# Nanobody substitutions against a cyanobacterial DUF4087 protein

A phenylalanine on one of the target's strands was the landmark of this site, with side chains from the starting nanobody's CDR2 gathered around its ring. The target was a DUF4087 domain-containing protein from Cyanophyceae. Nothing was measured in a lab: every structure and every outcome below was a computational prediction.

Target sequence: MKPFHFLLFPVPCSLSRSAIPTIISCFFTLNLPANALETRCGWLSNPTPANWFLKDTEGTWTLSVQGGYQASGMENIPDLDGPEYVKTNGNYGYTCACLDVNTESSQMRITSIQSVQPLSLSTCQEDPNLPAW

Starting nanobody (VHH): EVQLVESGGGLVQPGGSLTLSCAASGSNFSKYEMAWYRQAPGKKRELVAGILTSGVAYYMDSVKGRFTISRDNAKNSVYLQMNSLRAEDTAVYYCAASYSLGGSGEYQYWGQGTLVTVSS

The two are predicted to dock like this:
């Protein structure tokens, strides 16, 4: 992701205009935000204590692993309870949600969590690009 | 679709080790999240460990530090290395596969199981 993008534009005329070098430089620095906030929606899963994942259309993102990696802002995950939360292992389970996050995509990690909005289960169940459930 | 066959179970003394293997046949093994479950006599089946397509692993509390799940996509296989075995680890161990979230309890494909008995 961060990795790359554009910058580069037409070359033949760049020599004659002072603004062109500035534009090229800005373009090279524009791409894409390892630290920009993203909204990602899909299956928010907590299968066992302190292990949290988000499965969206790009794959499975790690929010935390017990005794290891942990995103900042884990406290922004609300207590997930009610009819839209599927309990699969005691009080652990999954739900459908959108999260506002920062990511590090080379390792499929969520680096920070700003907010979590629970959704209806049908929102994820009816998305053909997500796994069933 | 995927078919799963476990092996490596047996009788072992407390403190011993075993490696379970799960061979998968069918297509697209690298796209499945994999897990090991176990069921002791008279108890409900429980998640032991899971592993994502990325290789990220997670464990139930009682086995963390003793068990290690791993996968080899070139061999279409998942492994469970079990160390420091205890009598309460006695169970039939099942391999499971799904596109869905691991540990959600909704794995789609299951093996027939392999028995592990830990007894002195």
């Amino acid at each position: 992701m961060k990795p790359f993008h554009f910058l580069l534009f037409p070359v033949p005329c760049s020599l004659s205009r002072s603004a062109i070098p500035t534009i090229i430089s800005c373009f090279f620095t524009l791409n894409l935000p390892a630290n920009a906030l993203e909204t990602r929606c899909g299956w928010l899963s907590n299968p066992t204590p302190a292990n949290w994942f988000l499965k969206d259309t790009e794959g499975t993102w790690t929010l935390s692993v017990q005794g290891g990696y942990q995103a900042s802002g884990m406290e922004n995950i609300p207590d997930l309870d009610g009819p839209e939360y599927v309990k699969t292992n005691g009080n652990y389970g999954y739900t459908c949600a959108c999260l506002d996050v920062n990511t590090e995509s080379s390792q499929m990690r969520i680096t920070s969590i700003q907010s979590v909005q629970p959704l209806s289960l049908s929102t994820c169940q009816e998305d053909p690009n997500l796994p069933a459930w | 679709e995927v078919q799963l066959v476990e092996s490596g179970g047996g009788l072992v003394q407390p403190g011993g080790s075993l490696t379970l293997s799960c061979a998968a046949s069918g297509s697209n093994f690298s796209k499945y999240e994999m897990a090991w479950y176990r069921q002791a006599p008279g108890k409900k089946r429980e998640l032991v460990a899971g592993i994502l397509t990325s290789g990220v692993a997670y464990y139930m509390d009682s086995v963390k530090g003793r068990f290690t799940i791993s996968r080899d996509n070139a061999k279409n296989s998942v492994y469970l290395q079990m160390n420091s075995l205890r009598a309460e680890d006695t169970a039939v161990y099942y391999c499971a596969a799904s596109y869905s979230l691991g540990g959600s309890g909704e794995y789609q494909y299951w093996g027939q199981g392999t028995l592990v008995t830990v007894s002195s």

Residues are numbered sequentially along each chain, not by an antibody scheme. In the starting model, binder Leu52, Val56 and Tyr58 surrounded that phenylalanine, target Phe53, while binder Glu33 in CDR1 paired with target Lys55. CDR3 lay across target Trp43, Tyr94 and Trp133, and the binder's framework reached target Gln66. Each mutant was made from, and compared with, the best design up to that point, called the reference.

## Tyr58Trp

With Tyr58Trp, the modelled complex seemed more loosely bound. In the reference, this CDR2 tyrosine rested against target Pro47, Asn51 and Phe53. The mutant could not be placed reliably, so its contacts were unknown. The larger indole may have been a poor fit for a space that accommodated a single ring. Tyr58 was retained.

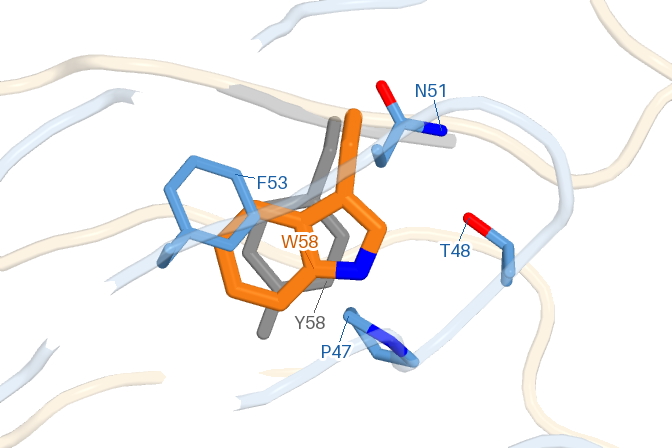
Tyr58Trp, with the old side chain in gray, the new one in orange, and target Pro47, Thr48, Asn51 and Phe53 in blue. Here and below, any dashes link polar atoms that lie close in one sampled model; the description keeps to bonds found in a majority of the models.

## Glu33Trp

For Glu33Trp, the predicted effect on binding was strongly unfavorable. Binder Glu33 had formed a salt bridge with target Lys55 and a hydrogen bond with target Thr60. No dependable pose emerged with tryptophan. It has no negative charge to offer the lysine and adds considerable bulk, either of which could account for the loss. The reference stayed as it was.

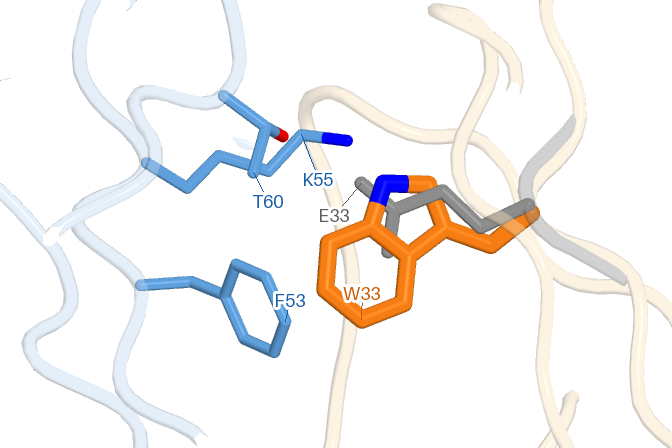
Glu33Trp, overlaid on the reference pose, with target Phe53, Lys55 and Thr60.

## Tyr107Met

The computed verdict on Tyr107Met was essentially unchanged binding. Neither tyrosine nor methionine at this CDR3 position kept up a contact with the target, which probably explains why an aromatic ring could give way to a flexible chain with so little effect. The substitution was not carried forward.

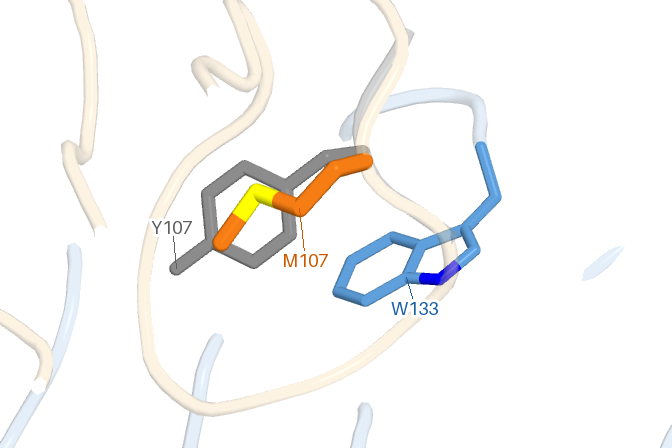
Tyr107Met, shown with target Trp133.

## Tyr58Leu

With Tyr58Leu, the complex was predicted to be far more loosely bound. The binder gave up the ring that had lain against target Pro47, Asn51 and Phe53, and its placement became uncertain. Flat aromatic faces pack well against proline and phenylalanine, and a shorter, branched leucine cannot present such a surface. Since tryptophan had cost less, ring shape seemed to matter more here than hydrophobicity alone. Tyrosine stayed.

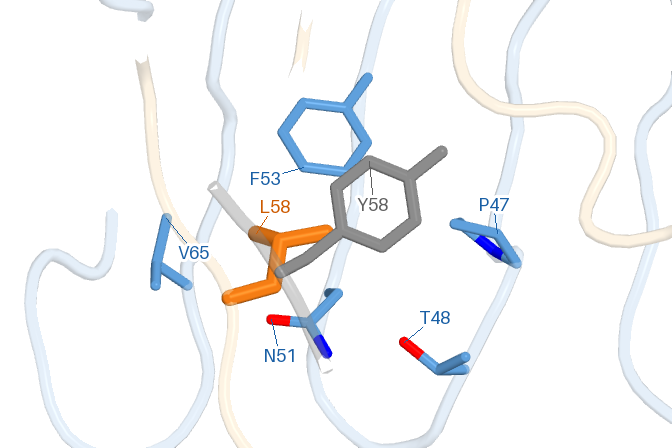
Tyr58Leu among target Pro47, Thr48, Asn51, Phe53 and Val65.

## Val56Leu

The binding prediction for Val56Leu was unfavorable. Binder Val56, in CDR2, had leaned on target Phe53, whereas the leucine mutant gave no trustworthy arrangement to inspect. Both residues are nonpolar, so the likely problem was shape: leucine reaches farther and branches one carbon farther from the backbone. The reference kept its valine.

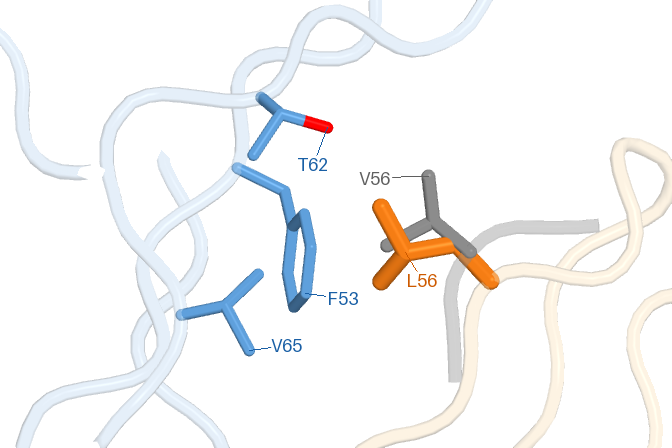
Val56Leu with target Phe53, Thr62 and Val65.

## Ser100Gly

The verdict on Ser100Gly was improved predicted binding. Serine at this CDR3 position had touched target Pro131, and glycine made no lasting target contact, so the contacts did not explain the gain. One possibility is that glycine, which allows backbone angles that are difficult for other residues, let the loop settle more comfortably. This mutant became the reference.

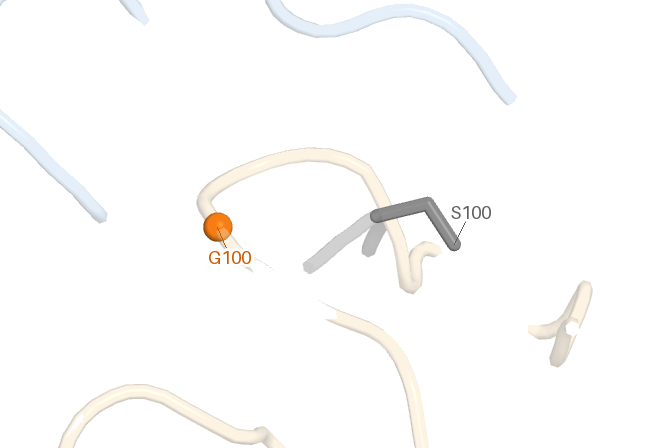
Ser100Gly, with the earlier binder overlaid on the mutant's pose and no target residue near enough to draw.

## Glu106Val

With Glu106Val, the modelled complex seemed about as tightly bound as the reference. Binder Glu106, in CDR3, had hydrogen-bonded to target Tyr94 and lain against both Tyr94 and Trp133. Valine preserved the packing without the hydrogen bond. Nearby, binder Ser104 gained a hydrogen bond to target Ser45 and, through its backbone, another to target Thr88. Either these offset the loss or the glutamate's bond had contributed little. The substitution was not kept.

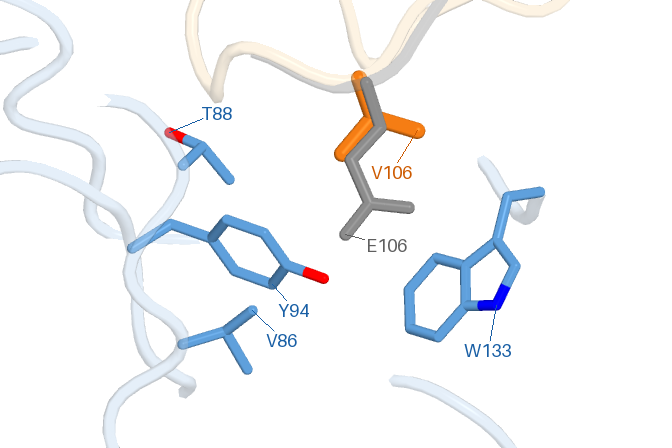
Glu106Val with target Val86, Thr88, Tyr94 and Trp133.

## Val56Asn

For Val56Asn, the computed effect on binding was severely unfavorable. Valine had given target Phe53 a nonpolar surface to rest against, and with asparagine the binder had no well-defined position. Asparagine is similar in size, but its amide needs hydrogen-bond partners that a phenyl ring supplies poorly. Taken with the leucine result, this suggested that binder position 56 favored a side chain both compact and hydrophobic. Val56 remained.

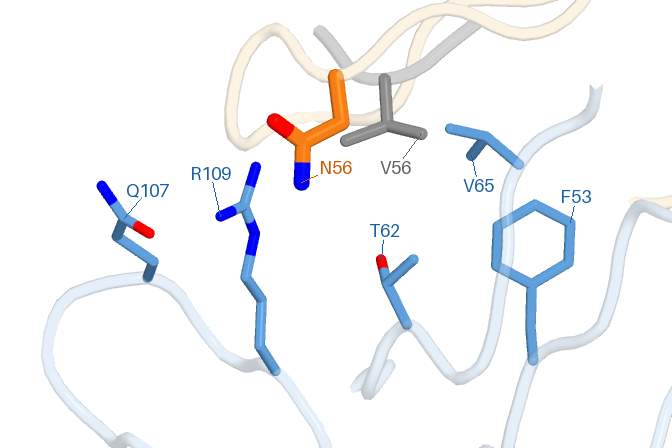
Val56Asn with target Phe53, Thr62, Val65, Gln107 and Arg109.

## Ser104Arg

The predicted verdict on Ser104Arg was greatly reduced binding. In the reference, this small CDR3 residue sat against target Tyr94. The mutant's pose was too uncertain to assign contacts. A long, charged arginine may have been hard to fit among the target's aromatic side chains, or may have been repelled by target Lys55. Serine was retained.

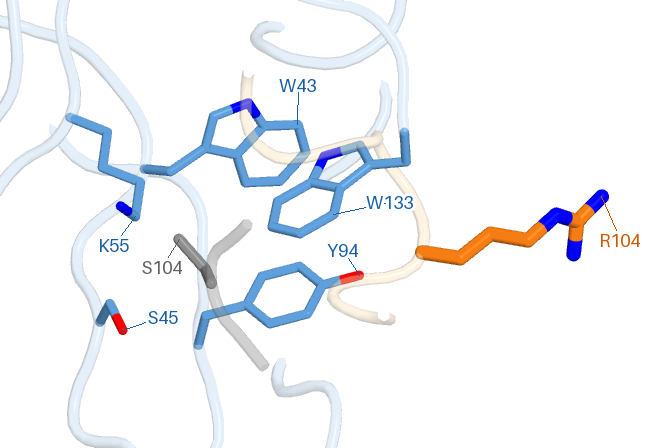
Ser104Arg, overlaid on the reference pose, with target Trp43, Ser45, Lys55, Tyr94 and Trp133.

## Tyr59Arg

With Tyr59Arg, the computed complex seemed much more loosely bound. Binder Tyr59, in CDR2, had used its backbone to hydrogen-bond to target Thr48, and the mutant could not be positioned with confidence. Arginine has the same backbone groups, so that contact alone did not explain the drop. The tyrosine ring may have helped hold this stretch of the binder in shape. The mutant was set aside.

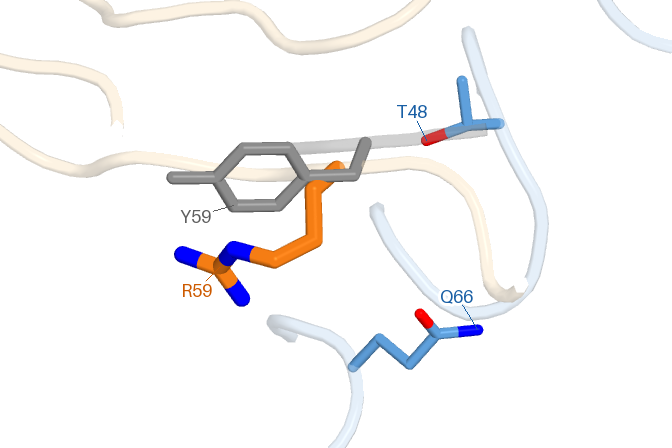
Tyr59Arg with target Thr48 and Gln66.

## Gly102Val

The binding prediction for Gly102Val was favorable. Glycine at this CDR3 position had made no persistent target contact. Valine lay against target Phe53, and its backbone formed a hydrogen bond with target Ser45.

The pose also shifted. Binder Tyr99 and Gly103 gained backbone hydrogen bonds to target Lys55 and Thr88, respectively. Binder Leu101 came against target Tyr94, while binder Glu106 lost both its hydrogen bond and its packing with that tyrosine. Extra nonpolar cover for Phe53 plausibly helped, although its effect could not be separated from the rearrangement. The mutant, carrying Ser100Gly and Gly102Val, became the reference.

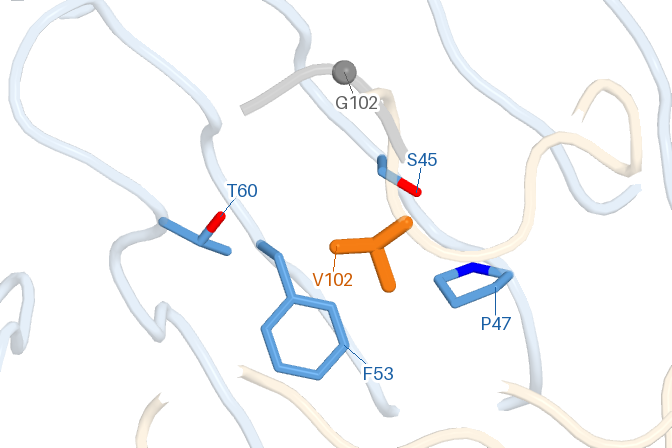
Gly102Val, with the earlier binder overlaid on the mutant's pose, beside target Ser45, Pro47, Phe53 and Thr60.

## Glu33Asp

The verdict on Glu33Asp was reduced predicted binding. Where glutamate had made a salt bridge to target Lys55 and a hydrogen bond to target Thr60, aspartate only grazed them. The charge was the same but the side chain was one methylene shorter, which suggested that the carboxylate needed glutamate's full reach. Glu33 stayed.

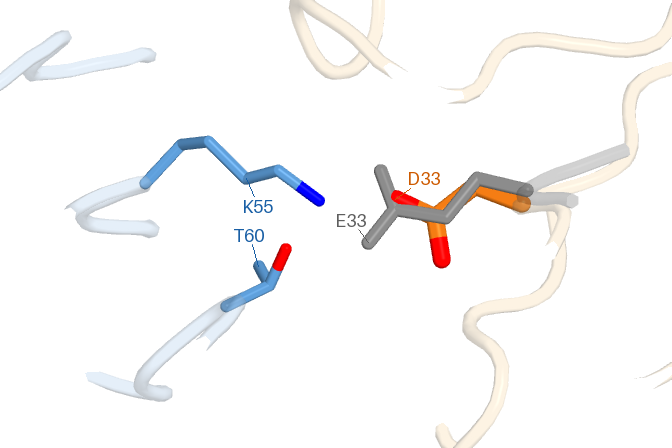
Glu33Asp with target Lys55 and Thr60.

## Tyr58His

With Tyr58His, the complex was predicted to be much more loosely bound. Histidine still met target Pro47, Asn51 and Phe53, and it added a hydrogen bond to target Thr48. Elsewhere, binder Leu101 came into contact with target Lys55, while binder Tyr99 lost its backbone hydrogen bond to that lysine.

These changes did not readily explain so large a drop. The smaller, more polar ring may have covered the patch less well. With tryptophan and leucine also faring worse, the position appeared to favor an aromatic ring of tyrosine's size, and Tyr58 was kept.

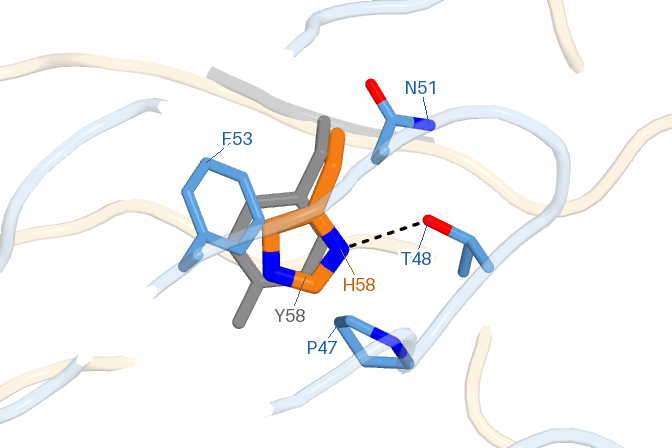
Tyr58His among target Pro47, Thr48, Asn51 and Phe53.

## Leu52Val

For Leu52Val, the computed effect on binding was favorable. Valine at this CDR2 position touched target Phe53 and Thr60, just as leucine had. The new contacts appeared in the framework, where binder Met60 now rested against target Thr48 and Asn89. A shorter side chain may have let the two surfaces settle closer while keeping Phe53 in nonpolar surroundings. Leu52Val joined Ser100Gly and Gly102Val in the reference.

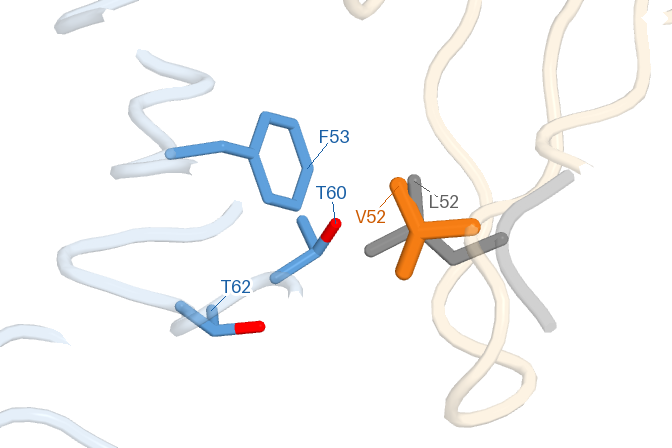
Leu52Val with target Phe53, Thr60 and Thr62.

## Glu33Phe

The predicted verdict on Glu33Phe was sharply reduced binding. The substitution removed the carboxylate that had engaged target Lys55 and Thr60, and no reliable pose was found. As with tryptophan, a bulky, uncharged ring seemed ill suited to this polar spot. The milder loss with aspartate was consistent with both charge and length mattering. Glutamate was retained.

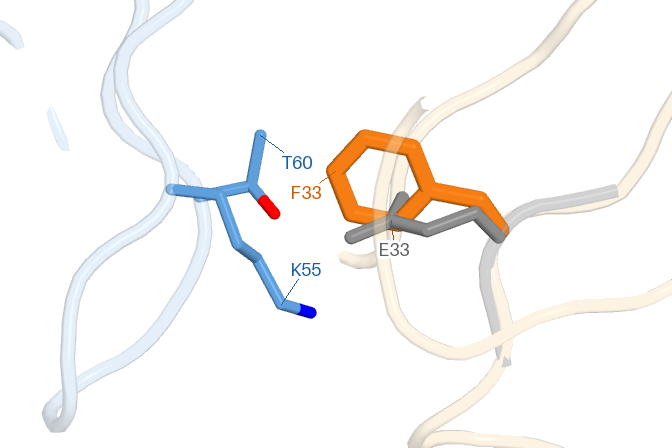
Glu33Phe, overlaid on the reference pose, with target Lys55 and Thr60.

## Leu101Met

With Leu101Met, the modelled complex seemed about as tightly bound as before. Methionine at this CDR3 position lay against target Trp43 and Tyr94 as leucine had, although binder Ser104 lost its contact with Tyr94. This aromatic surface apparently accepted either medium-sized hydrophobic side chain. The reference kept leucine.

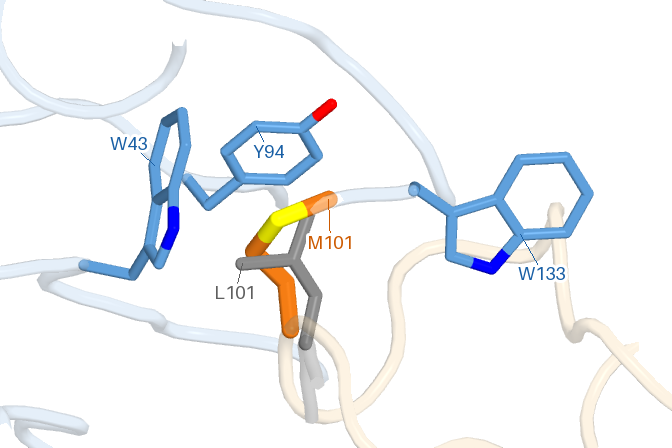
Leu101Met with target Trp43, Tyr94 and Trp133.

## The resulting design

The best design overall carried Leu52Val, Ser100Gly and Gly102Val. Its predicted binding was far better than that of the starting nanobody, and its interface was modelled with confidence.

Final sequence: EVQLVESGGGLVQPGGSLTLSCAASGSNFSKYEMAWYRQAPGKKRELVAGIVTSGVAYYMDSVKGRFTISRDNAKNSVYLQMNSLRAEDTAVYYCAASYGLVGSGEYQYWGQGTLVTVSS

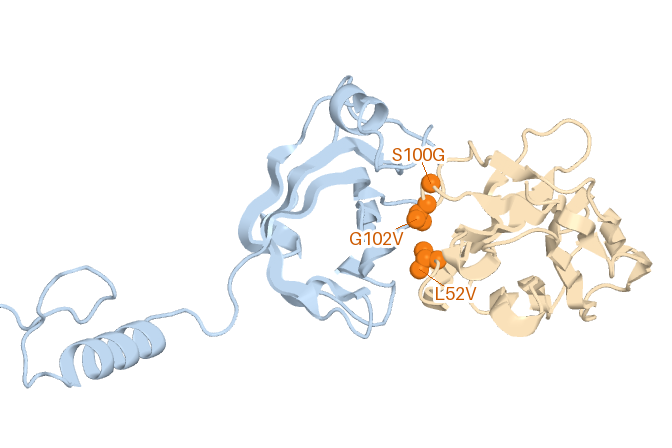
The whole final complex, with the target in pale blue, the binder in pale orange and the side chains that differ from the start as orange spheres.

## What this target wants from a binder

Around target Phe53, the predictions favored compact hydrophobic side chains and a well-matched ring: valine at binder positions 52, 56 and 102, and tyrosine at 58, which also covered target Pro47 and Asn51. Beside target Lys55 and Thr60, they favored glutamate at binder position 33, apparently for both its charge and its reach.

In CDR3, they favored glycine at 100, accepted leucine or methionine at 101 against target Trp43 and Tyr94, and preferred the small serine to arginine at 104. Binder positions 106 and 107 each tolerated the one substitution tried. Backbone hydrogen bonds from binder Tyr59, Tyr99 and Gly103 to target Thr48, Lys55 and Thr88, respectively, completed the final interface, together with framework contacts from binder Met60, Asp61 and Lys64.

The predictions argued against an aromatic residue or a shorter acid at binder position 33, a longer or polar side chain at 56, tryptophan, leucine or histidine at 58, and arginine at 59 or 104. Near target Phe53 in particular, they favored a close match of shape and polarity over sheer side-chain size.